# Mutation trials of an antibody Fv against an NlpC/P60 domain-containing protein

The target was an NlpC/P60 domain-containing protein from Oscillospiraceae.

Target sequence: MGRLTAQGLYNICTPVTADQAKPGDLVFFVGTYDTPGVSHVGLYVGNSVMLHCGDPISYTNLNSSYWQQHFYCYGRLP

Starting Fv, numbered sequentially along each chain: VH: EVQLVESGGGLVQPGRSLRLSCAASGFTFSSKIMHWVRQAPGKGLEWVSGIMPTGSSTDYADSVKGRFTISRDNAKNSLYLQMNSLRAEDTALYYCAKVEYSRDRPGPAMDYWGQGTLVTVSS VL: DIQMTQSPSSLSASVGDRVTITCRASQSINIKLNWFQHKPGKAPKLLIYGASNLQSGVPSRFSGSGSGTDFTLTISSLQPEDFATYYCQQGPRPDRATFGQGTKLEIK

This is the structural model for those sequences.
């Protein structure tokens, strides 16, 4: 798989709900910076936590106010 | 209860301007993507414009690009459409719609629409 | 942009009929396809999201299916209140949308 933007990864994913999301799924966000469409993506690792390139690469709680405000959907790669 | 109430429509001559408003309540407006969609008489639904939750990014249909500007005021829970250089083909019922995207549903969708505000562009 | 083509453009049917409306995307959109009902004088109403998920408050006679490029909306037993225009919709980006041209469902 070549390098894709967050929007590009979203385009190929099947959306899933939080109760169906499992480790290895992606989580997509909007409005994290000035860009059209999906602006950020993380790797879901379970328990409402993602691994993402937040500068530095880090584990982040998806329940925080900031990430809830920017949440768009979970996605599953084909 | 979710509510979206459009206003600002009316009769206007070609070349003039109108500003539409959409007042939102019953949900966290500042966290939702919003759209304007219109329907001209005898035609189907046509997407007009969309705006990200913070207002940082916007997009427009080619038919209105350069003439219409979408904006939002999250402190007032309000969405706007500034329509300049109006043409007869802009005559339509204009809806605002919110996109629902939550952890509990698979996929974003325009799950609630206002009743629309009518814009008539005629000499 | 991805083009959405609905078929048929219009149809006539009787109460109790099974009705099928199709939507074809010019490129694969996975299951990222929504269906709307629109009646004159009313706001458009979301019926189906994510190709096959029934929106809350929508009667179970409505169902959606399909993936990739071909999608179907089915009404299993047409009711008088179902006479309307139906639209499929997808968006290449969260702040952009594309509608099909619509399918008008009329009383036979």
């Amino acid at each position: 798989m070549g390098r894709l933007t967050a929007q590009g990864l979203y385009n190929i994913c099947t959306p899933v709900t939080a109760d169906q999301a499992k480790p290895g799924d992606l989580v997509f966000f909007v409005g994290t910076y000035d860009t059209p469409g999906v602006s950020h993506v993380g790797l879901y690792v379970g328990n409402s936590v993602m691994l993402h390139c937040g500068d530095p690469i880090s584990y982040t709680n998806l329940n925080s106010s900031y990430w809830q405000q920017h949440f768009y959907c979970y996605g599953r790669l084909p | 209860e979710v509510q979206l109430v459009e206003s600002g429509g009316g009769l206007v001559q070609p070349g003039r301007s109108l500003r539409l408003s959409c007042a939102a309540s019953g949900f966290t407006f500042s966290s939702k993507i919003m759209h304007w969609v219109r329907q001209a008489p005898g035609k189907g639904l046509e997407w007009v414009s969309g705006i990200m939750p913070t207002g940082s990014s916007t997009d427009y249909a080619d038919s209105v690009k350069g003439r219409f500007t979408i904006s939002r005021d999250n402190a007032k829970n309000s969405l706007y459409l500034q329509m300049n250089s109006l043409r007869a083909e802009d005559t339509a019922l204009y809806y605002c719609a919110k996109v629902e995207y939550s952890r509990d549903r698979p996929g974003p969708a325009m799950d609630y629409w206002g009743q629309g505000t009518l814009v008539t562009v005629s000499s | 942009d991805i083009q959405m083509t609905q078929s048929p453009s219009s149809l006539s049917a009787s109460v109790g009929d099974r009705v099928t409306i199709t939507c074809r995307a010019s490129q694969s959109i996975n299951i990222k396809l929504n269906w709307f009902q629109h009646k004159p004088g009313k706001a458009p109403k979301l019926l189906i999201y994510g190709a096959s998920n029934l929106q809350s408050g929508v009667p179970s006679r409505f169902s959606g299916s399909g993936s990739g490029t071909d999608f179907t909306l089915t009404i299993s037993s047409l009711q008088p209140e179902d006479f309307a225009t139906y639209y499929c919709q997808q968006g290449p980006r969260p702040d952009r949308a594309t509608f099909g041209q619509g399918t008008k469902l009329e009383i036979k």

All structures and effects on binding described here were predicted computationally rather than measured.

## Trial 1

VH Tyr101Leu/VL Ile31Thr weakened predicted binding. In the parent (the best design so far), VH Tyr101 in CDR-H3 lay against target Phe71 and Tyr72, and VL Ile31 in CDR-L1 against target Thr14 and Pro15. Both mutations reduced nonpolar surface, which may have loosened these contacts, but the variant could not be placed reliably on the target.

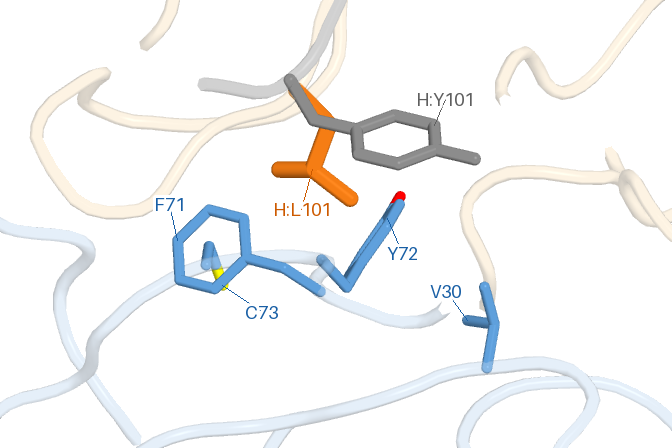
VH Tyr101Leu overlaid on the parent's pose near target Val30, Phe71 and Tyr72, with the old side chain gray, the new one orange and target residues blue. Dashes in these pictures mark polar contacts in a single prediction; a bond that most other predictions lack is treated as absent in the text.

## Trial 2

VH Ser31His/Pro106Ile with VL Ile31Trp/Lys32Asp gave a much poorer predicted binder. No dependable pose emerged. VL Lys32 had hydrogen-bonded to the backbone of target Tyr10, Asn11 and Cys13, and a short, acidic aspartate cannot donate such bonds to carbonyls. The loss of VH Pro106 beside target Val16 and Thr17 may also have contributed.

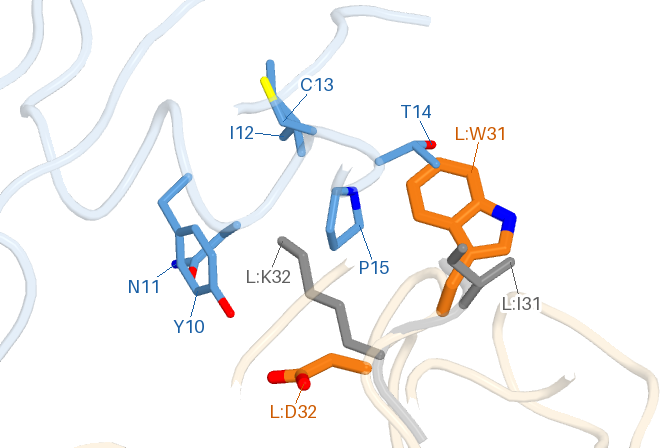
VL Lys32Asp and Ile31Trp overlaid on the parent's pose beside target Tyr10 through Pro15.

## Trial 3

Predicted affinity decreased with VH Tyr101Leu/Pro106Phe/Pro108Val and VL Arg93His. VH Tyr101 and Pro108 had both contacted target Tyr72, while VL Arg93 lay along target Gln7, Pro36 and Gly37. Replacing both prolines may have made CDR-H3 more flexible, although the new contacts were too uncertain to interpret.

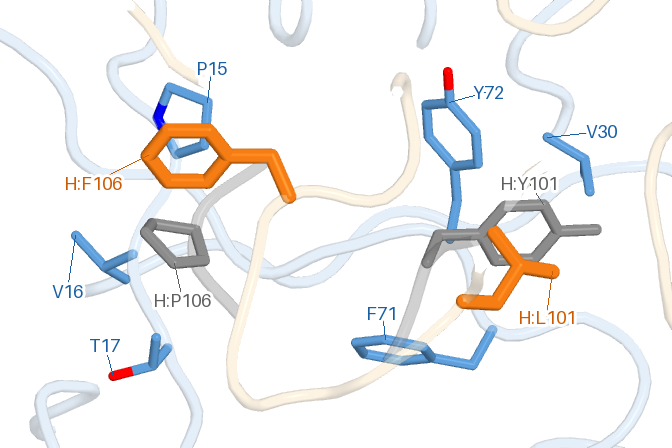
VH Pro106Phe and Tyr101Leu superposed on the parent's pose near target Val16, Thr17, Phe71 and Tyr72.

## Trial 4

VH Ser102Ile/Arg103Ile/Gly107Ile/Pro108Phe was expected to reduce affinity greatly. VH Arg103 had made a main-chain hydrogen bond with target Ala18, bonded to Asn63 and rested against Phe71 and Tyr74. Isoleucine lacks its reach and polar tip, and the other mutations added bulk to the same loop. Either effect could explain why no well-defined complex was obtained.

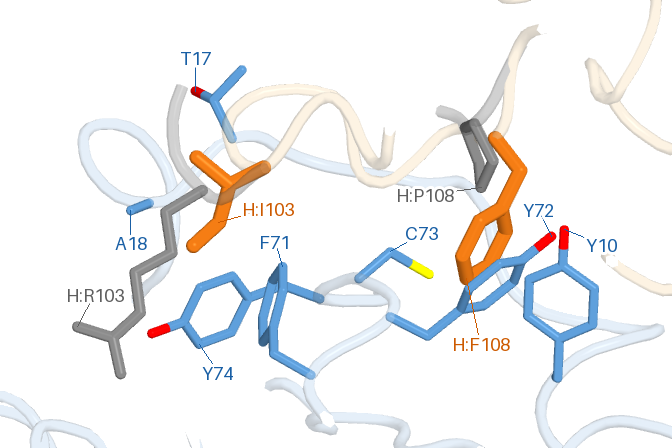
VH Arg103Ile and Pro108Phe overlaid on the parent's pose near target Ala18, Phe71, Tyr72 and Tyr74.

## Trial 5

With VH Arg103Val/Asp104Ser and VL Asn30Gln/Pro94Asp, predicted binding was far weaker. The binding mode was unresolved. Besides removing the arginine again, this set altered VL Asn30, which had hydrogen-bonded to target Thr14. It also replaced VL Pro94, which had nestled among target Val30, Gly37, Val38 and Tyr72, a largely nonpolar patch probably ill suited to a carboxylate.

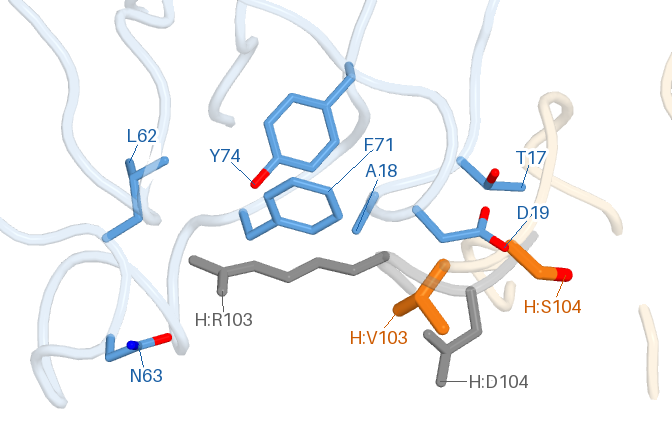
VH Arg103Val and Asp104Ser superposed on the parent's pose near target Thr17, Ala18, Asn63 and Phe71.

## Trial 6

VH Ser31Gly/VL Arg93Lys was a poorer predicted binder. VH Ser31 had only grazed target Gln69, and lysine preserved the charge of VL Arg93 beside target Gln7, Pro36 and Gly37. The variant's placement was uncertain, and the parent's contacts did not explain the decline.

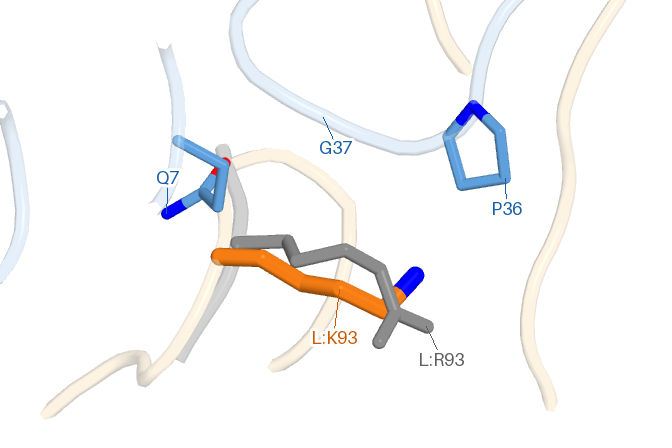
VL Arg93Lys with target Gln7, Pro36 and Gly37.

## Trial 7

Predicted affinity fell sharply with VH Ile33Glu/Tyr101Phe/Arg103Lys and VL Pro94Asp. VH Ile33 and VL Pro94 had both contacted target Val30 and Tyr72, so two acidic groups may have been forced against one hydrophobic surface. Without a reliable pose, the milder changes at VH 101 and 103 could not be judged separately.

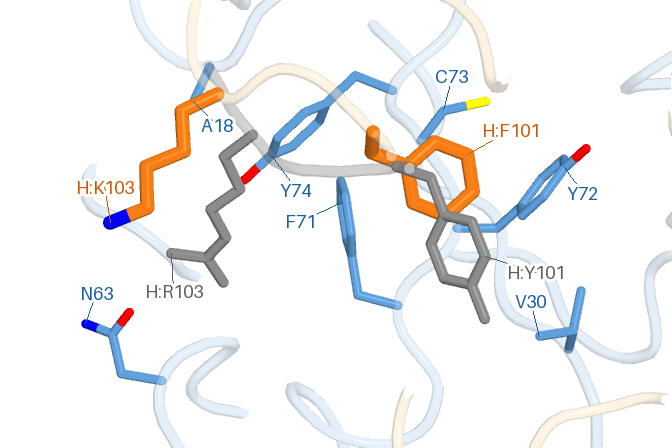
VH Arg103Lys and Tyr101Phe overlaid on the parent's pose near target Ala18, Asn63, Phe71 and Tyr72.

## Trial 8

VL Ile31Thr/Lys32His/Arg93Asn/Asp95Glu strengthened predicted binding, and the variant became the parent. VL His32 kept hydrogen bonds to the backbone of target Tyr10 and Cys13, added one to the Tyr10 side chain and lay against Asn11 and Pro15. VL Glu95 rested on target Pro36 and bonded to the Gly37 backbone, which the shorter aspartate had only brushed. VL Asn30 also gained a bond to the target Ile12 backbone.

These gains apparently outweighed the slighter contacts of VL Thr31 and Asn93, the loss of VH Ile33 and Pro53 packing with target Val30, and a broken bond between VH Ser57 and target Thr35. No single mutation could be credited.

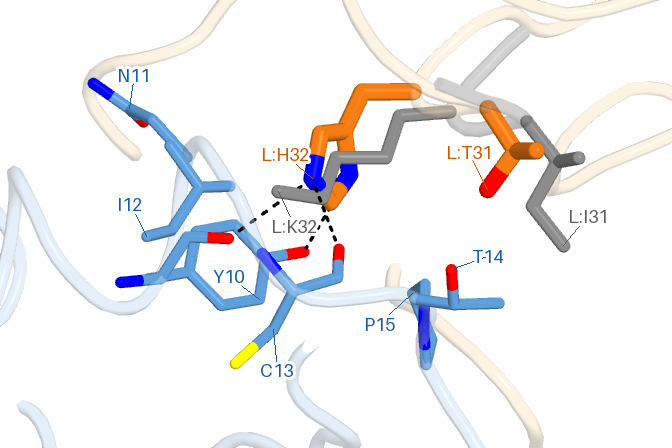
VL Lys32His and Ile31Thr beside target Tyr10 through Pro15.

## Trial 9

VH Thr54Ser/Ser102Pro made predicted binding much weaker. The original residues had only skimmed target Gly31 and Phe71, respectively, and no credible pose was found for the variant. Proline restricts the backbone and may have distorted CDR-H3 between VH Tyr101 and Arg103.

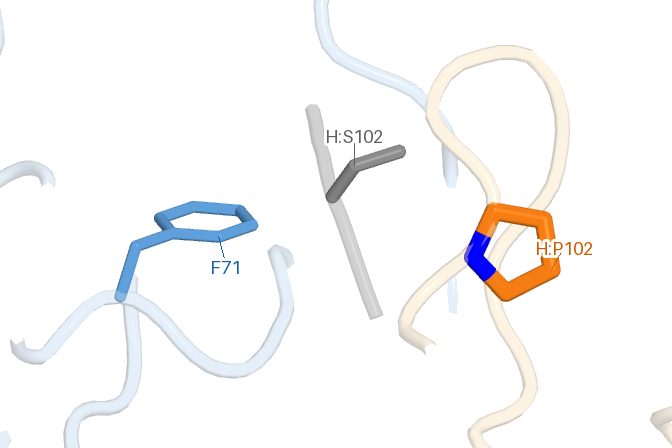
VH Ser102Pro superposed on the parent's pose next to target Phe71.

## Trial 10

VH Ser102Gly/VL Pro94Lys was expected to reduce affinity substantially. VH Gly102 gained a main-chain hydrogen bond with target Tyr72. However, VL Lys94 abandoned the proline's contacts with target Gly37, Val38 and Tyr72 for a glancing one with Gln7, and VL Pro92 lost its backbone bond to Gln7. As with aspartate, a charged side chain seemed a poor match for this nonpolar patch.

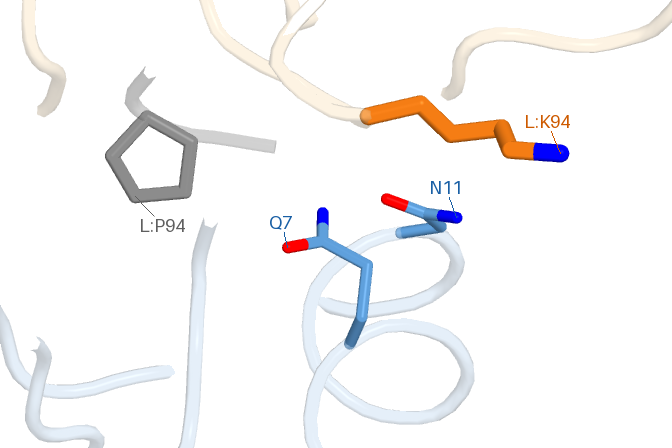
VL Pro94Lys near target Gln7 and Asn11, with the parent laid onto the variant's pose.

## Trial 11

A large drop in predicted affinity followed VH Pro106Tyr/Gly107Asn. VH Pro106 had fitted against target Pro15, Val16 and Thr17, with VH Gly107 just reaching target Pro15 and Cys73. The variant could not be positioned with confidence; larger residues may have crowded the target or disrupted the Pro-Gly-Pro geometry.

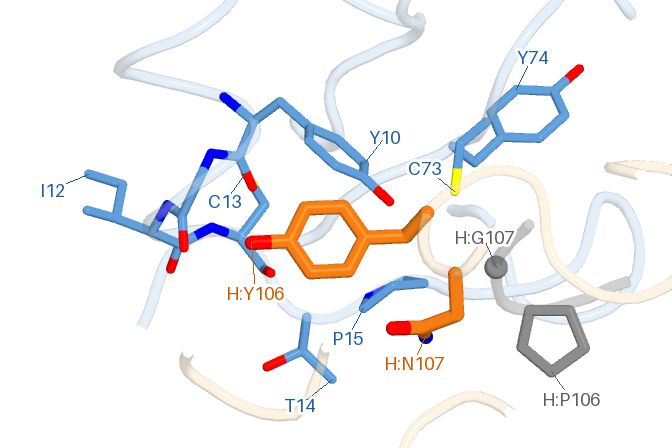
VH Pro106Tyr and Gly107Asn overlaid on the parent's pose near target Thr14, Pro15, Cys73 and Tyr74.

## Trial 12

VH Lys32Ser/Asp104Lys with VL Thr31Ile/Pro92Gln gave weaker predicted binding. VL Ile31 settled against target Pro15, VL Gln92 added contact with target Asn11, and VH Ile33 and Pro53 returned to target Val30. VH 32 had no persistent target contact as either residue, and VH 104 remained peripheral. Although VL Asn30 lost its hydrogen bond to target Thr14, the contacts mostly grew and did not account for the outcome.

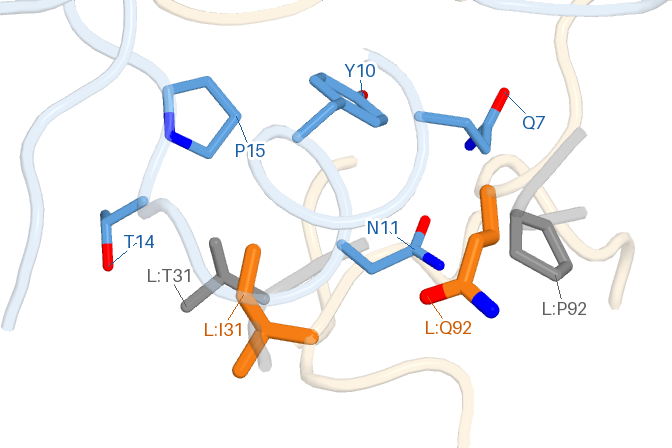
VL Pro92Gln and Thr31Ile with target Gln7, Asn11, Thr14 and Pro15.

## Trial 13

VH Pro53Ile/VL Pro92Gln produced a better predicted binder, which was carried forward. In CDR-H2, proline had scarcely reached target Val30, whereas VH Ile53 covered Val30, Gly31 and His70; VH Ile33 also regained Val30. VL Gln92 retained the backbone bond to target Gln7 and added contact with Asn11. VL Asn30 lost its bond to target Thr14, and VL Pro94 its packing with target Val38.

Because VL Pro92Gln had also appeared in the unfavorable trial 12, better hydrophobic coverage by isoleucine was a plausible explanation, though it was not tested alone.

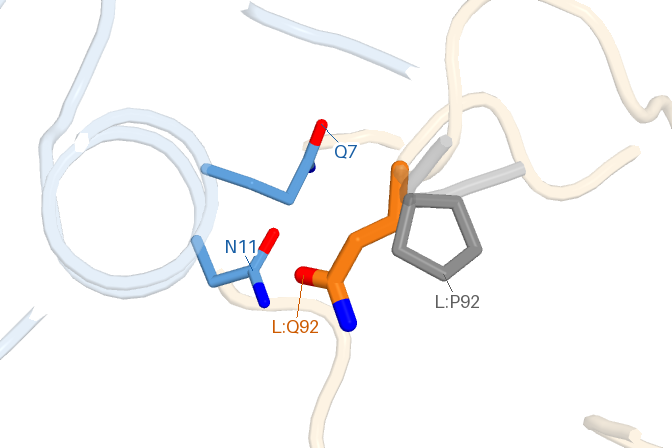
VL Pro92Gln with target Gln7 and Asn11.

## Trial 14

Predicted affinity increased with VH Asp104Lys/VL Gly91Phe, and both mutations were retained. VH 104 stayed at the fringe of target Thr17, while the light contact of VL 91 shifted from target Tyr10 to Tyr72. Elsewhere, VH Pro108 gained packing with target Tyr10, VL His32 bonded to the target Asn11 backbone and VL Pro94 recovered target Val38, although VH Ser31 drew away from target Gln69. The benefit may have been indirect, perhaps through the phenyl ring supporting neighboring loops.

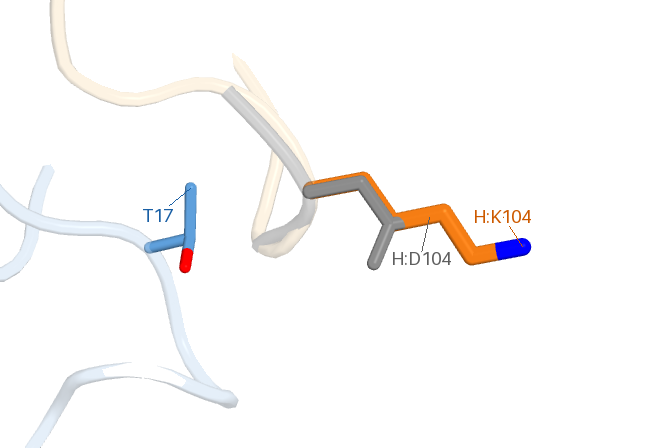
VH Asp104Lys beside target Thr17.

## Trial 15

VH Ile33Val/Pro108His with VL Phe91Ile/Glu95Asp was a far poorer predicted binder. VH Val33 no longer held target Val30 and Tyr72, and VL Asp95 lost the glutamate's bond to the target Gly37 backbone, suggesting that both side chains were too short. VH His108 bonded to the target Tyr72 backbone but gave up Tyr10, while VL 91 remained marginal. Hydrogen bonds from VH Ser56 to target Asp34 and from VH Arg103 to target Asn63 also disappeared.

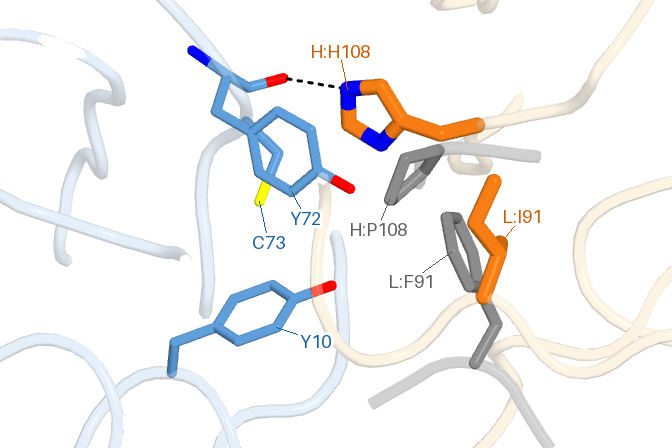
VH Pro108His and VL Phe91Ile with target Tyr10, Tyr72 and Cys73.

## Trial 16

Predicted binding was greatly weakened by VH Tyr101Trp/Arg103Pro/Lys104Trp and VL His32Gln. No trustworthy pose was obtained. Proline at VH 103 removed both the side chain that reached target Asn63 and the amide hydrogen available for main-chain pairing with Ala18. The tryptophans added bulk nearby, and VL Gln32 lacked the ring that had lain against target Tyr10, Asn11 and Pro15. Any of these changes could have contributed.

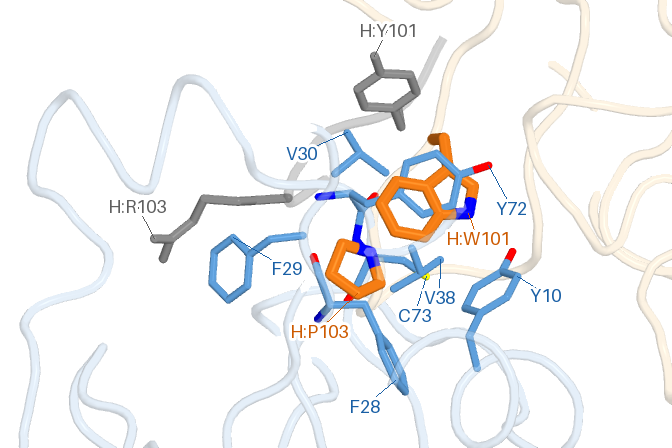
VH Arg103Pro and Tyr101Trp superposed on the parent's pose near target Tyr10, Val30, Val38 and Tyr72.

## Trial 17

VH Ser57Tyr/Tyr101Leu markedly decreased predicted affinity. VH Tyr57 leaned on target Pro36, which serine had hardly reached, and VH Leu101 still contacted target Tyr72. Contacts appeared with target Gln69, His70 and Tyr74, but VH Arg103 lost packing with target Ala18, VH Pro108 left target Tyr10 and VL His32 lost its bond to the target Asn11 backbone. The Fv may have shifted into a less complementary fit.

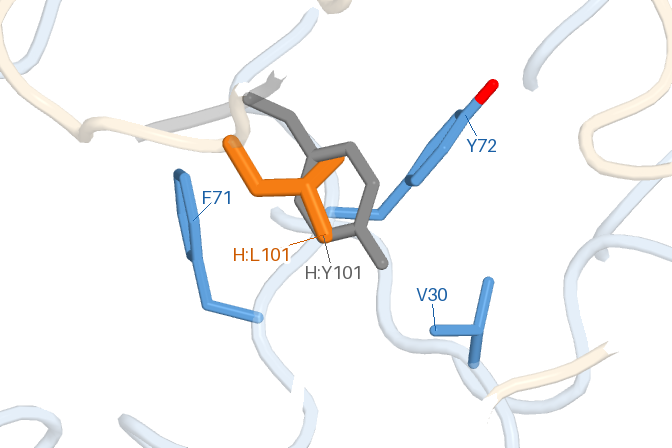
VH Tyr101Leu with target Val30, Phe71 and Tyr72.

## Final design and target preferences

The best design came from trial 14 and was a far better predicted binder than the starting Fv, with a confidently modelled interface. It carried VH Pro53Ile/Asp104Lys and VL Ile31Thr/Lys32His/Gly91Phe/Pro92Gln/Arg93Asn/Asp95Glu.

Final sequence: VH: EVQLVESGGGLVQPGRSLRLSCAASGFTFSSKIMHWVRQAPGKGLEWVSGIMITGSSTDYADSVKGRFTISRDNAKNSLYLQMNSLRAEDTALYYCAKVEYSRKRPGPAMDYWGQGTLVTVSS VL: DIQMTQSPSSLSASVGDRVTITCRASQSINTHLNWFQHKPGKAPKLLIYGASNLQSGVPSRFSGSGSGTDFTLTISSLQPEDFATYYCQQFQNPERATFGQGTKLEIK

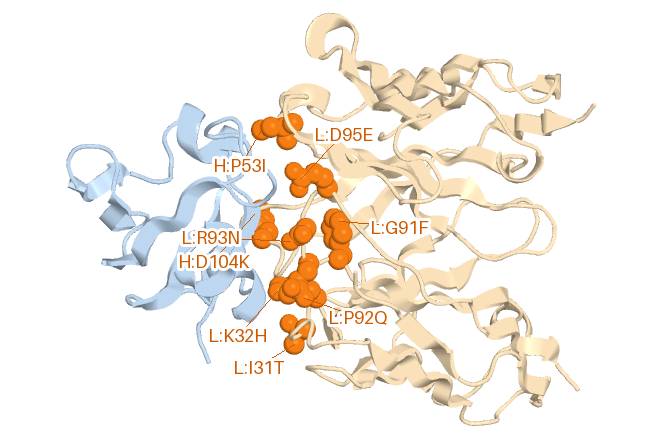
The final complex, with the target pale blue, the binder pale orange and side chains differing from the start as orange spheres.

Mutations were always tested in groups, so preferences at single positions remain inferences. The predictions favored hydrophobic coverage of target Val30, Gly37, Val38 and Tyr72, shared among VH Ile33, Met52, Ile53, Tyr101 and Pro108 and VL Pro94. In CDR-H3, they favored a long hydrogen-bond donor, VH Arg103, spanning target Ala18, Asn63 and Phe71, and a compact VH Pro106 against target Val16 and Thr17.

Around this core, they favored polar side chains of suitable reach. VL Asn30, His32, Gln92 and Asn93 engaged the target helix containing Gln7, Tyr10, Asn11 and Ile12, with histidine supplying both ring packing and hydrogen bonds. VL Glu95 reached the target Gly37 backbone, and VH Ser56 bonded to target Asp34.

The changes to avoid, on these predictions, were charge at VH 33 or VL 94, an acid at VL 32, shorter side chains at VH 33 or VL 95, and replacement of VH Tyr101, Ser102, Arg103 or the Pro106-Gly107-Pro108 segment. Every variant containing one of these was a poorer predicted binder than its parent, even when it gained new contacts.